The binder covered a largely helical surface of its target, an HTH LytTR-type domain-containing protein from Bacteroidota. This surface combined a helix near the C-terminus, bearing both basic and hydrophobic side chains, with a central helix and strand and part of the N-terminal segment. The 94-residue minibinder met it mainly through helices 3 and 4.

Target sequence: MVIDFSKQIGKKLAIVEKRKTRLIDIETITYLECDGYITTIYLINHEKIDVSKLLKQFENELTEYGFIRANHKSIVNPRFITGILATNCGKIIQINNSEIKVSRRKAFLFKIYTRN

Starting binder, the first baseline: QEEEEEKFKRILELMARIIELLKEMKDSEDLKEIREKFRELIKEMKASKEGGLSPETIHQLIIHLQELANKVEDSDDEKVEKIIELADEIMDLI

All structures and changes in binding described here came from computation, not experiment.

## Trial 1: S75K

Binder Ser75, in the loop between helices 3 and 4, made a backbone hydrogen bond with target Arg105. For the S75K variant, the predicted strength of binding shrank sharply. Lys75 found no steady partner, and nearby bonds to target Ser103 and Arg105 disappeared. A long, positive side chain probably suited this basic patch poorly.

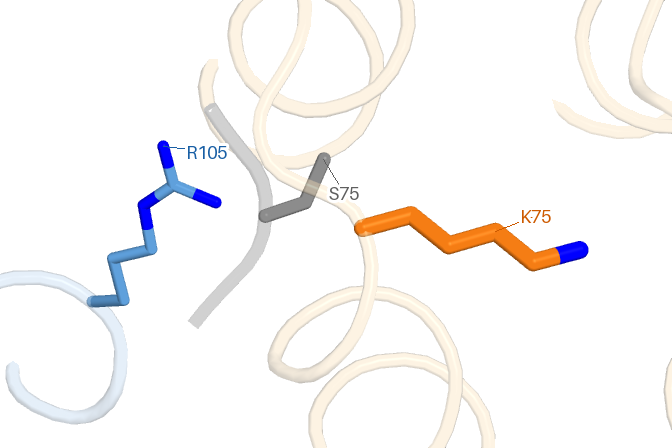
S75K beside target Arg105, with the old side chain in gray, the new one in orange and the target in blue. Here and below, any dashes link polar atoms that lie close in one sampled model; the description keeps to bonds found in a majority of the models.

## Trial 2: L65D

Binder Leu65, in helix 3, rested against target Phe108. The predicted binding outlook for L65D was strongly negative. No reliable bound arrangement emerged, plausibly because burying a carboxylate beside an aromatic ring is costly.

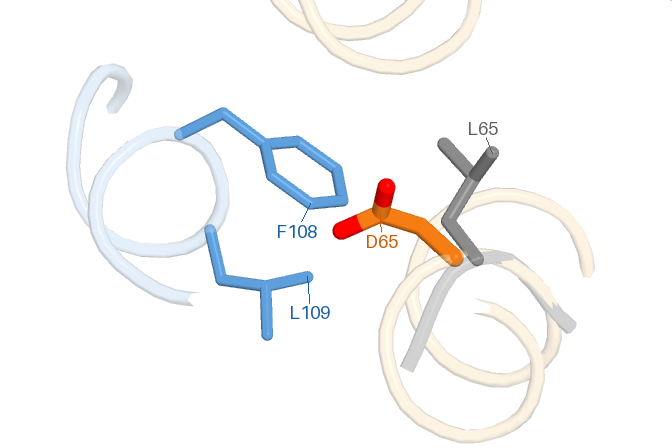
L65D laid onto the baseline pose, with target Phe108 and Leu109.

## Trial 3: E81D

Binder Glu81, in helix 4, formed salt bridges with target Arg104 and Arg105. The E81D mutation left the computed affinity essentially unaltered and was not retained. The shorter aspartate still paired with Arg105, which apparently sufficed.

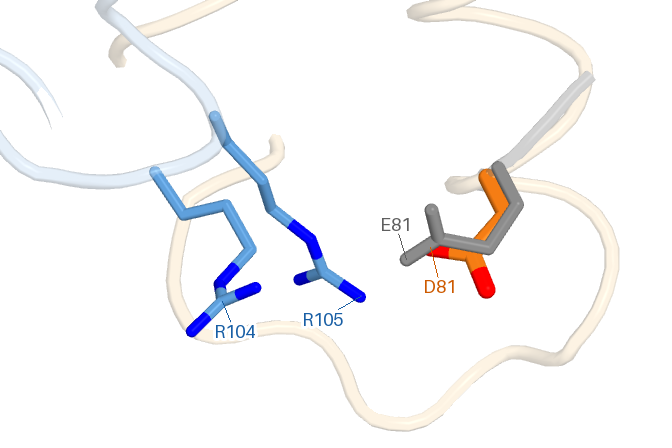
E81D with target Arg104 and Arg105.

## Trial 4: L65E/I94G

These mutations replaced binder Leu65, against target Phe108, and the terminal Ile94, which made a backbone hydrogen bond with target Arg115. Their predicted effect on binding was highly unfavorable. Glu65 still touched Phe108, while Gly94 had no stable contact. An acid at position 65 was again suspect, although the flexible glycine may have contributed.

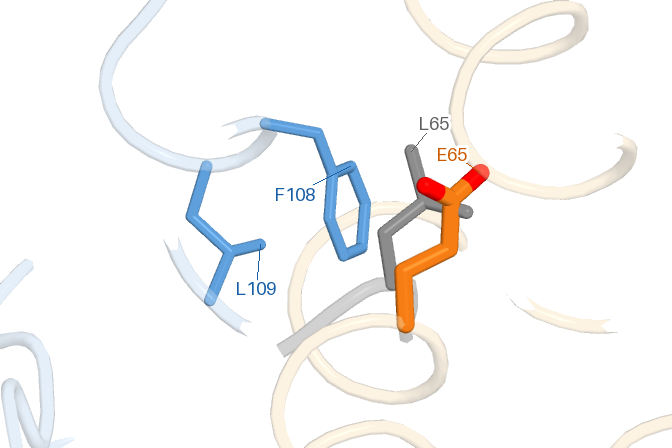
L65E with target Phe108 and Leu109.

## Trial 5: N70Q/V72A

In helix 3, binder Asn70 hydrogen-bonded to target Glu59 and Lys106, and Val72 made a backbone bond with target Arg105. For N70Q/V72A, the modelled strength of binding fell steeply. The complex could not be placed with confidence, so the cost of the longer amide could not be separated from that of the smaller hydrophobic group.

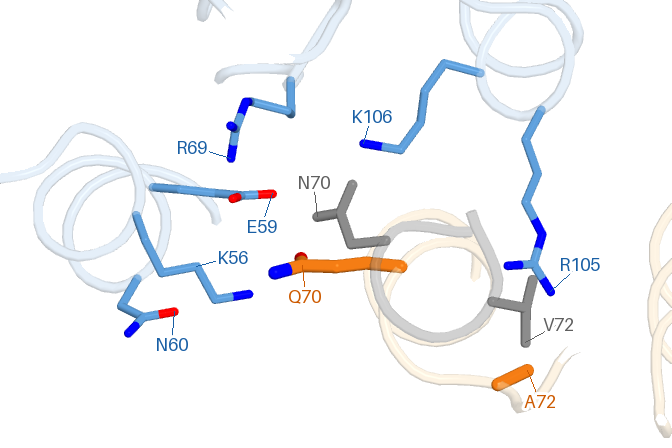
N70Q/V72A with target residues including Glu59, Arg105 and Lys106.

## Trial 6: H59F

Binder His59, in helix 3, lay against target Lys7 and hydrogen-bonded to the backbone of target Glu64. The predicted outlook for H59F was positive, and it became the baseline. Phe59 gave up that bond but contacted target Ile3, Lys7 and Gly66, while binder Ile63 reached Glu64. Broader nonpolar packing seemingly outweighed the polar interaction.

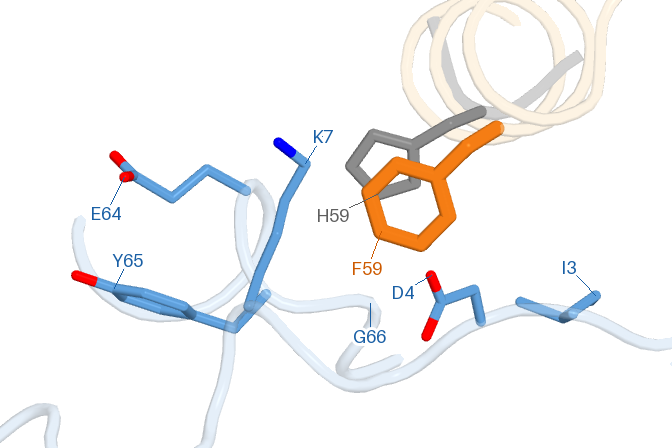
H59F with target residues including Ile3, Lys7, Glu64 and Gly66.

## Trial 7: E73S/M91W

Binder Glu73, in helix 3, bonded to target Ser103 and Arg105 and paired with Lys106. Binder Met91, in helix 4, touched target Phe108, Leu109, Ile112 and Arg115. E73S/M91W greatly decreased the expected affinity. Ser73 kept only the backbone bond with Arg105, and Trp91 traded Ile112 and Arg115 for target Met1 and Lys111. Lost charge pairing, added bulk or both could have been responsible.

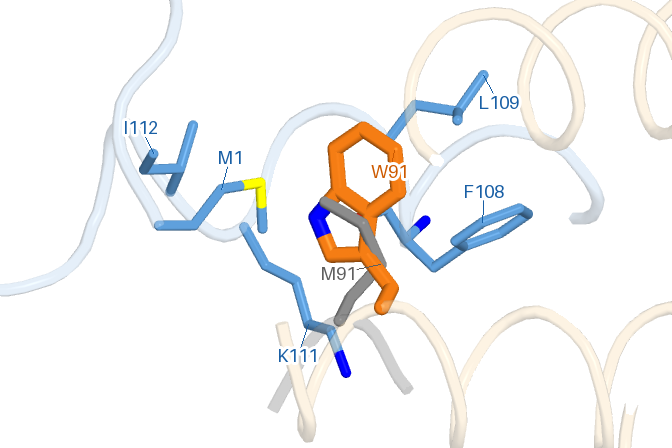
M91W with target Met1, Phe108, Leu109, Lys111 and Ile112.

## Trial 8: E4D/I94L

Binder Glu4, in helix 1, had no steady target contact, whereas Ile94 had its backbone bond with target Arg115. The computed effect of E4D/I94L was roughly null, and the baseline stood. Leu94 only grazed target Met1 and Arg115, but binder Asp92 gained a backbone bond with Arg115, perhaps compensating.

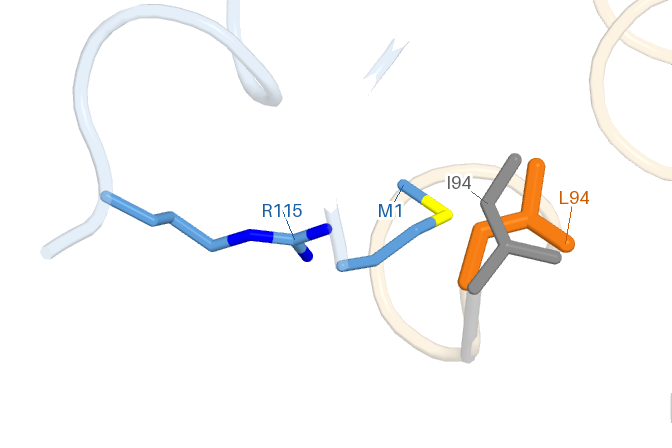
I94L with target Met1 and Arg115.

## Trial 9: E67L/D92F

Binder Glu67, in helix 3, touched target Thr63, and Asp92, in helix 4, formed a salt bridge with target Lys111. For E67L/D92F, the predicted strength of binding persisted, and neither mutation was kept. Leu67 still met Thr63, while Phe92 made a backbone bond with target Arg115. The salt bridge appeared dispensable in this combination.

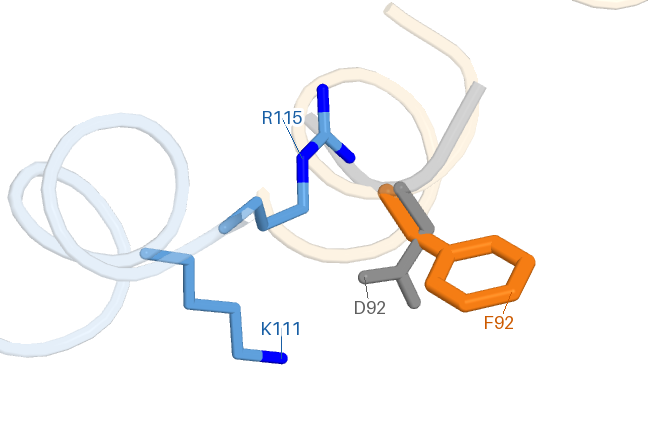
D92F with target Lys111 and Arg115.

## Trial 10: Q66Y

Binder Gln66, in helix 3, hydrogen-bonded to the target backbone at Phe67, Ile68 and Arg69, and nestled against target Ile68 and Leu109. The modelled outlook for Q66Y was strongly negative. No dependable complex was obtained. A bulky ring probably could not reproduce the fit of an amide that both donates and accepts hydrogen bonds.

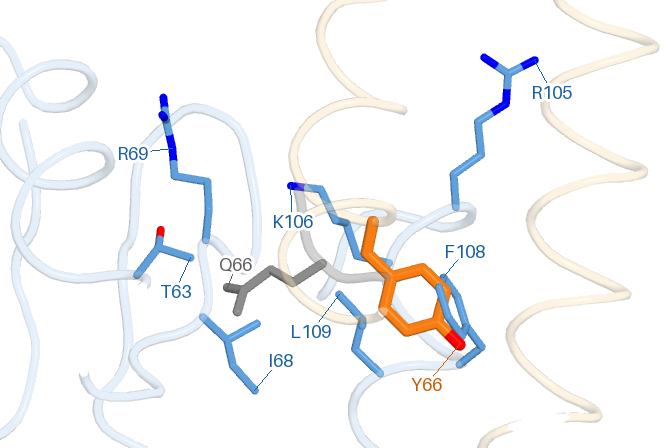
Q66Y laid onto the baseline pose, with target residues including Ile68, Arg69 and Leu109.

## Trial 11: Q66M/I94D

This pair replaced binder Gln66, bonded to the target backbone, and Ile94, bonded to target Arg115. It sharply decreased the predicted affinity, and the binding mode became uncertain. Methionine approximates glutamine in size but lacks its amide, suggesting that shape alone was insufficient, although I94D was not tested separately.

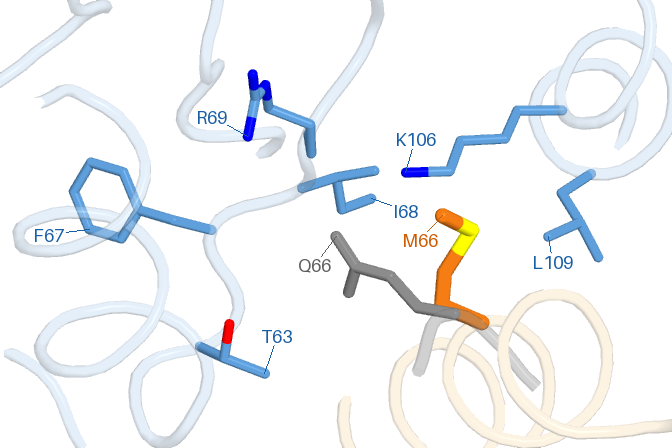
Q66M with target residues including Phe67, Ile68 and Arg69.

## Trial 12: N70D/S75W

Binder Asn70 bridged target Glu59 and Lys106, and Ser75 bonded to target Arg105. The computed effect of N70D/S75W was highly unfavorable, with no convincing placement of the binder. Aspartate may have repelled Glu59, or tryptophan may have crowded the loop.

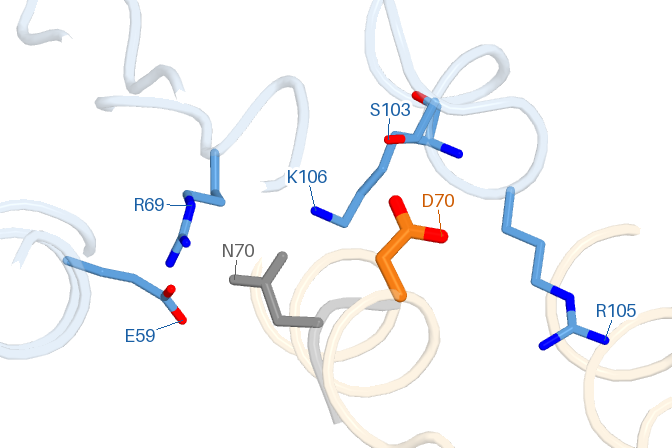
N70D laid onto the baseline pose, with target residues including Glu59 and Lys106.

## Trial 13: D74Q/D92Y

Binder Asp74, in the loop, hydrogen-bonded to target His72, while Asp92 paired with target Lys111. For D74Q/D92Y, the expected strength of binding shrank. Gln74 lost His72 and merely brushed target Arg105, and Tyr92 made a backbone bond with target Arg115. Because an aromatic residue at 92 had been tolerated earlier, D74Q was the likelier cause.

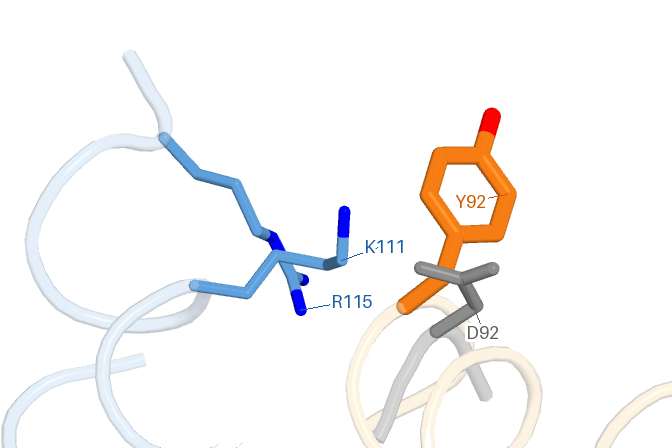
D92Y with target Lys111 and Arg115.

## Trial 14: I84W/I94Y

Binder Ile84, in helix 4, sat against target Arg105 and Phe108, and Ile94 bonded to target Arg115. The predicted outlook for I84W/I94Y was strongly negative. Trp84 kept the same partners and Tyr94 added target Met1 and Ile112, but helix 3 lost contacts with target Ser103, Arg105 and Lys106. The larger rings may have shifted the binder away from that polar patch.

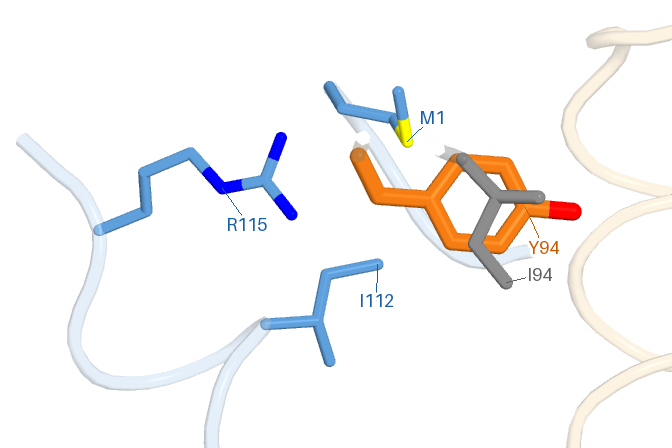
I94Y with target Met1, Ile112 and Arg115.

## Trial 15: D74Q/V80N

Binder Asp74 bonded to target His72, and Val80, in helix 4, leaned on target Arg105. D74Q/V80N decreased the modelled affinity. Asn80 still touched Arg105, but Gln74 only skimmed target Lys56, and binder Glu73 lost target Ser103, Arg105 and Lys106. This second decline with D74Q suggested, without proving, that aspartate helped position the loop.

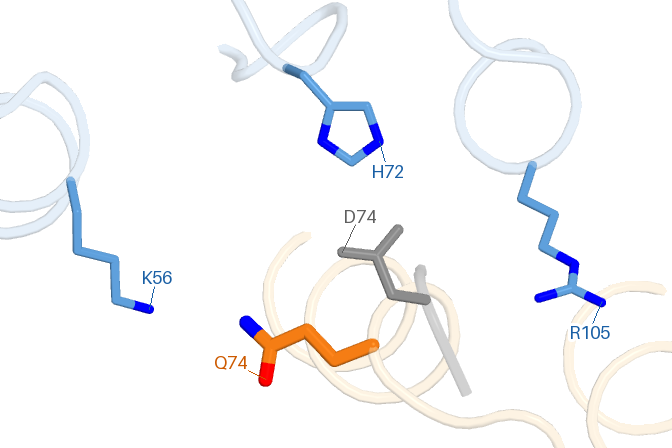
D74Q with target Lys56, His72 and Arg105.

## Trial 16: V72T/V80A

Binder Val72 and Val80 both met target Arg105, through a backbone bond and packing, respectively. The predicted effect of V72T/V80A was highly unfavorable, and no trustworthy complex resulted. Making one valine polar and the other smaller may have loosened the binder around that arginine.

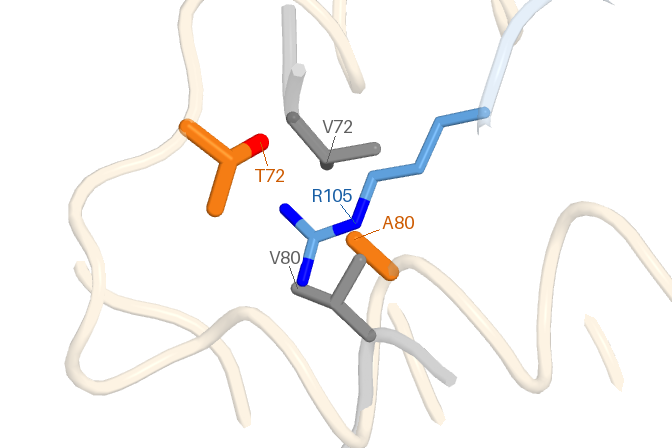
V72T/V80A laid onto the baseline pose, with target Arg105.

## Trial 17: I63N/Q66R

Binder Ile63, in helix 3, touched target Glu64, and Gln66 held the target backbone from Phe67 to Arg69. For I63N/Q66R, the computed strength of binding dropped steeply. As with every other Gln66 replacement, the bound arrangement was unresolved. Loss of that glutamine was the likely cause, though a polar residue at 63 may also have mattered.

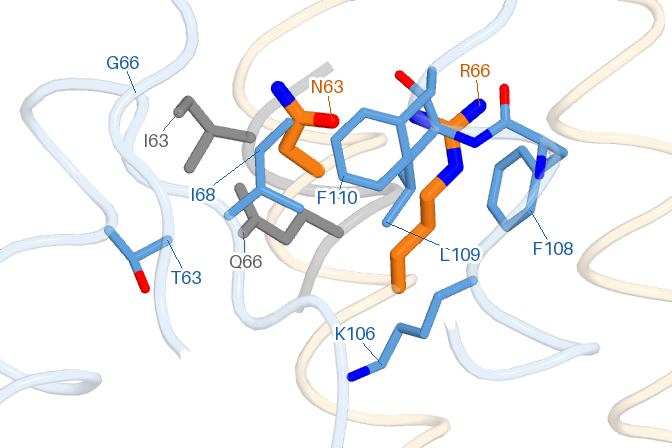
I63N/Q66R with target residues including Thr63, Ile68 and Leu109.

## Trial 18: P55A/I63V

Binder Pro55, early in helix 3, had no lasting target contact, while Ile63 touched target Glu64. The predicted outlook for P55A/I63V was positive, and both mutations joined the baseline. Ala55 remained without a partner, Val63 met target Thr63, and binder Phe59 gained target Tyr65. Binder Leu65 lost target Phe108, and Gln66 lost its bond to target Arg69. Alanine may have steadied the helix, or valine eased its fit, but neither was tested alone.

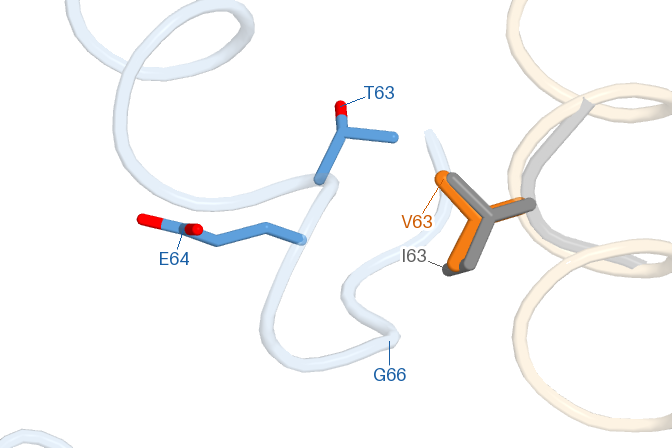
I63V with target Thr63, Glu64 and Gly66.

## The resulting design

The best design overall carried P55A/H59F/I63V. It had a confidently modelled interface and was predicted to bind better than the starting binder.

Final sequence: QEEEEEKFKRILELMARIIELLKEMKDSEDLKEIREKFRELIKEMKASKEGGLSAETIFQLIVHLQELANKVEDSDDEKVEKIIELADEIMDLI

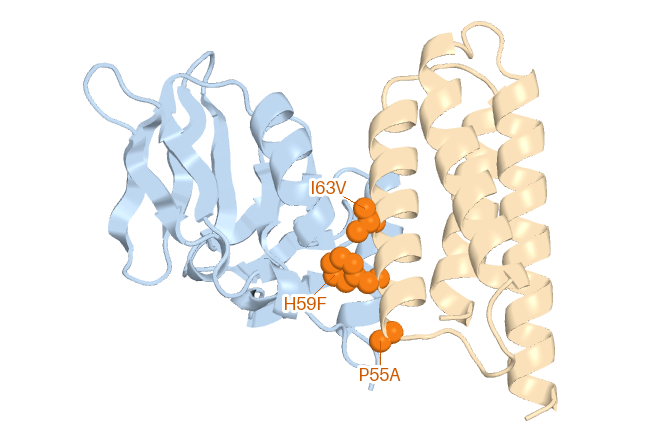
The final complex, with the target in pale blue, the binder in pale orange and the side chains that differ from the start as orange spheres.

The predictions favored a precise polar center in the binder: Gln66 against the target backbone, Asn70 between target Glu59 and Lys106, Glu73 beside target Ser103 and Lys106, and Asp74 at target His72. Around target Arg105, they favored a small Ser75, valines at 72 and 80, and either acid at 81. Several of these preferences rested only on paired mutations.

On either side, the predictions favored nonpolar packing. Binder Phe59, accompanied by Ala55 and Val63, covered the patch around target Ile3 and Tyr65, while Ile84, Ala87 and Met91 lay against target Phe108. Binder positions 67, 92 and 94 tolerated some substitution. The changes to avoid, by these predictions, were replacing Gln66, placing an acid at 65, enlarging 74 or 75 and, less certainly, introducing tryptophan at 84 or 91.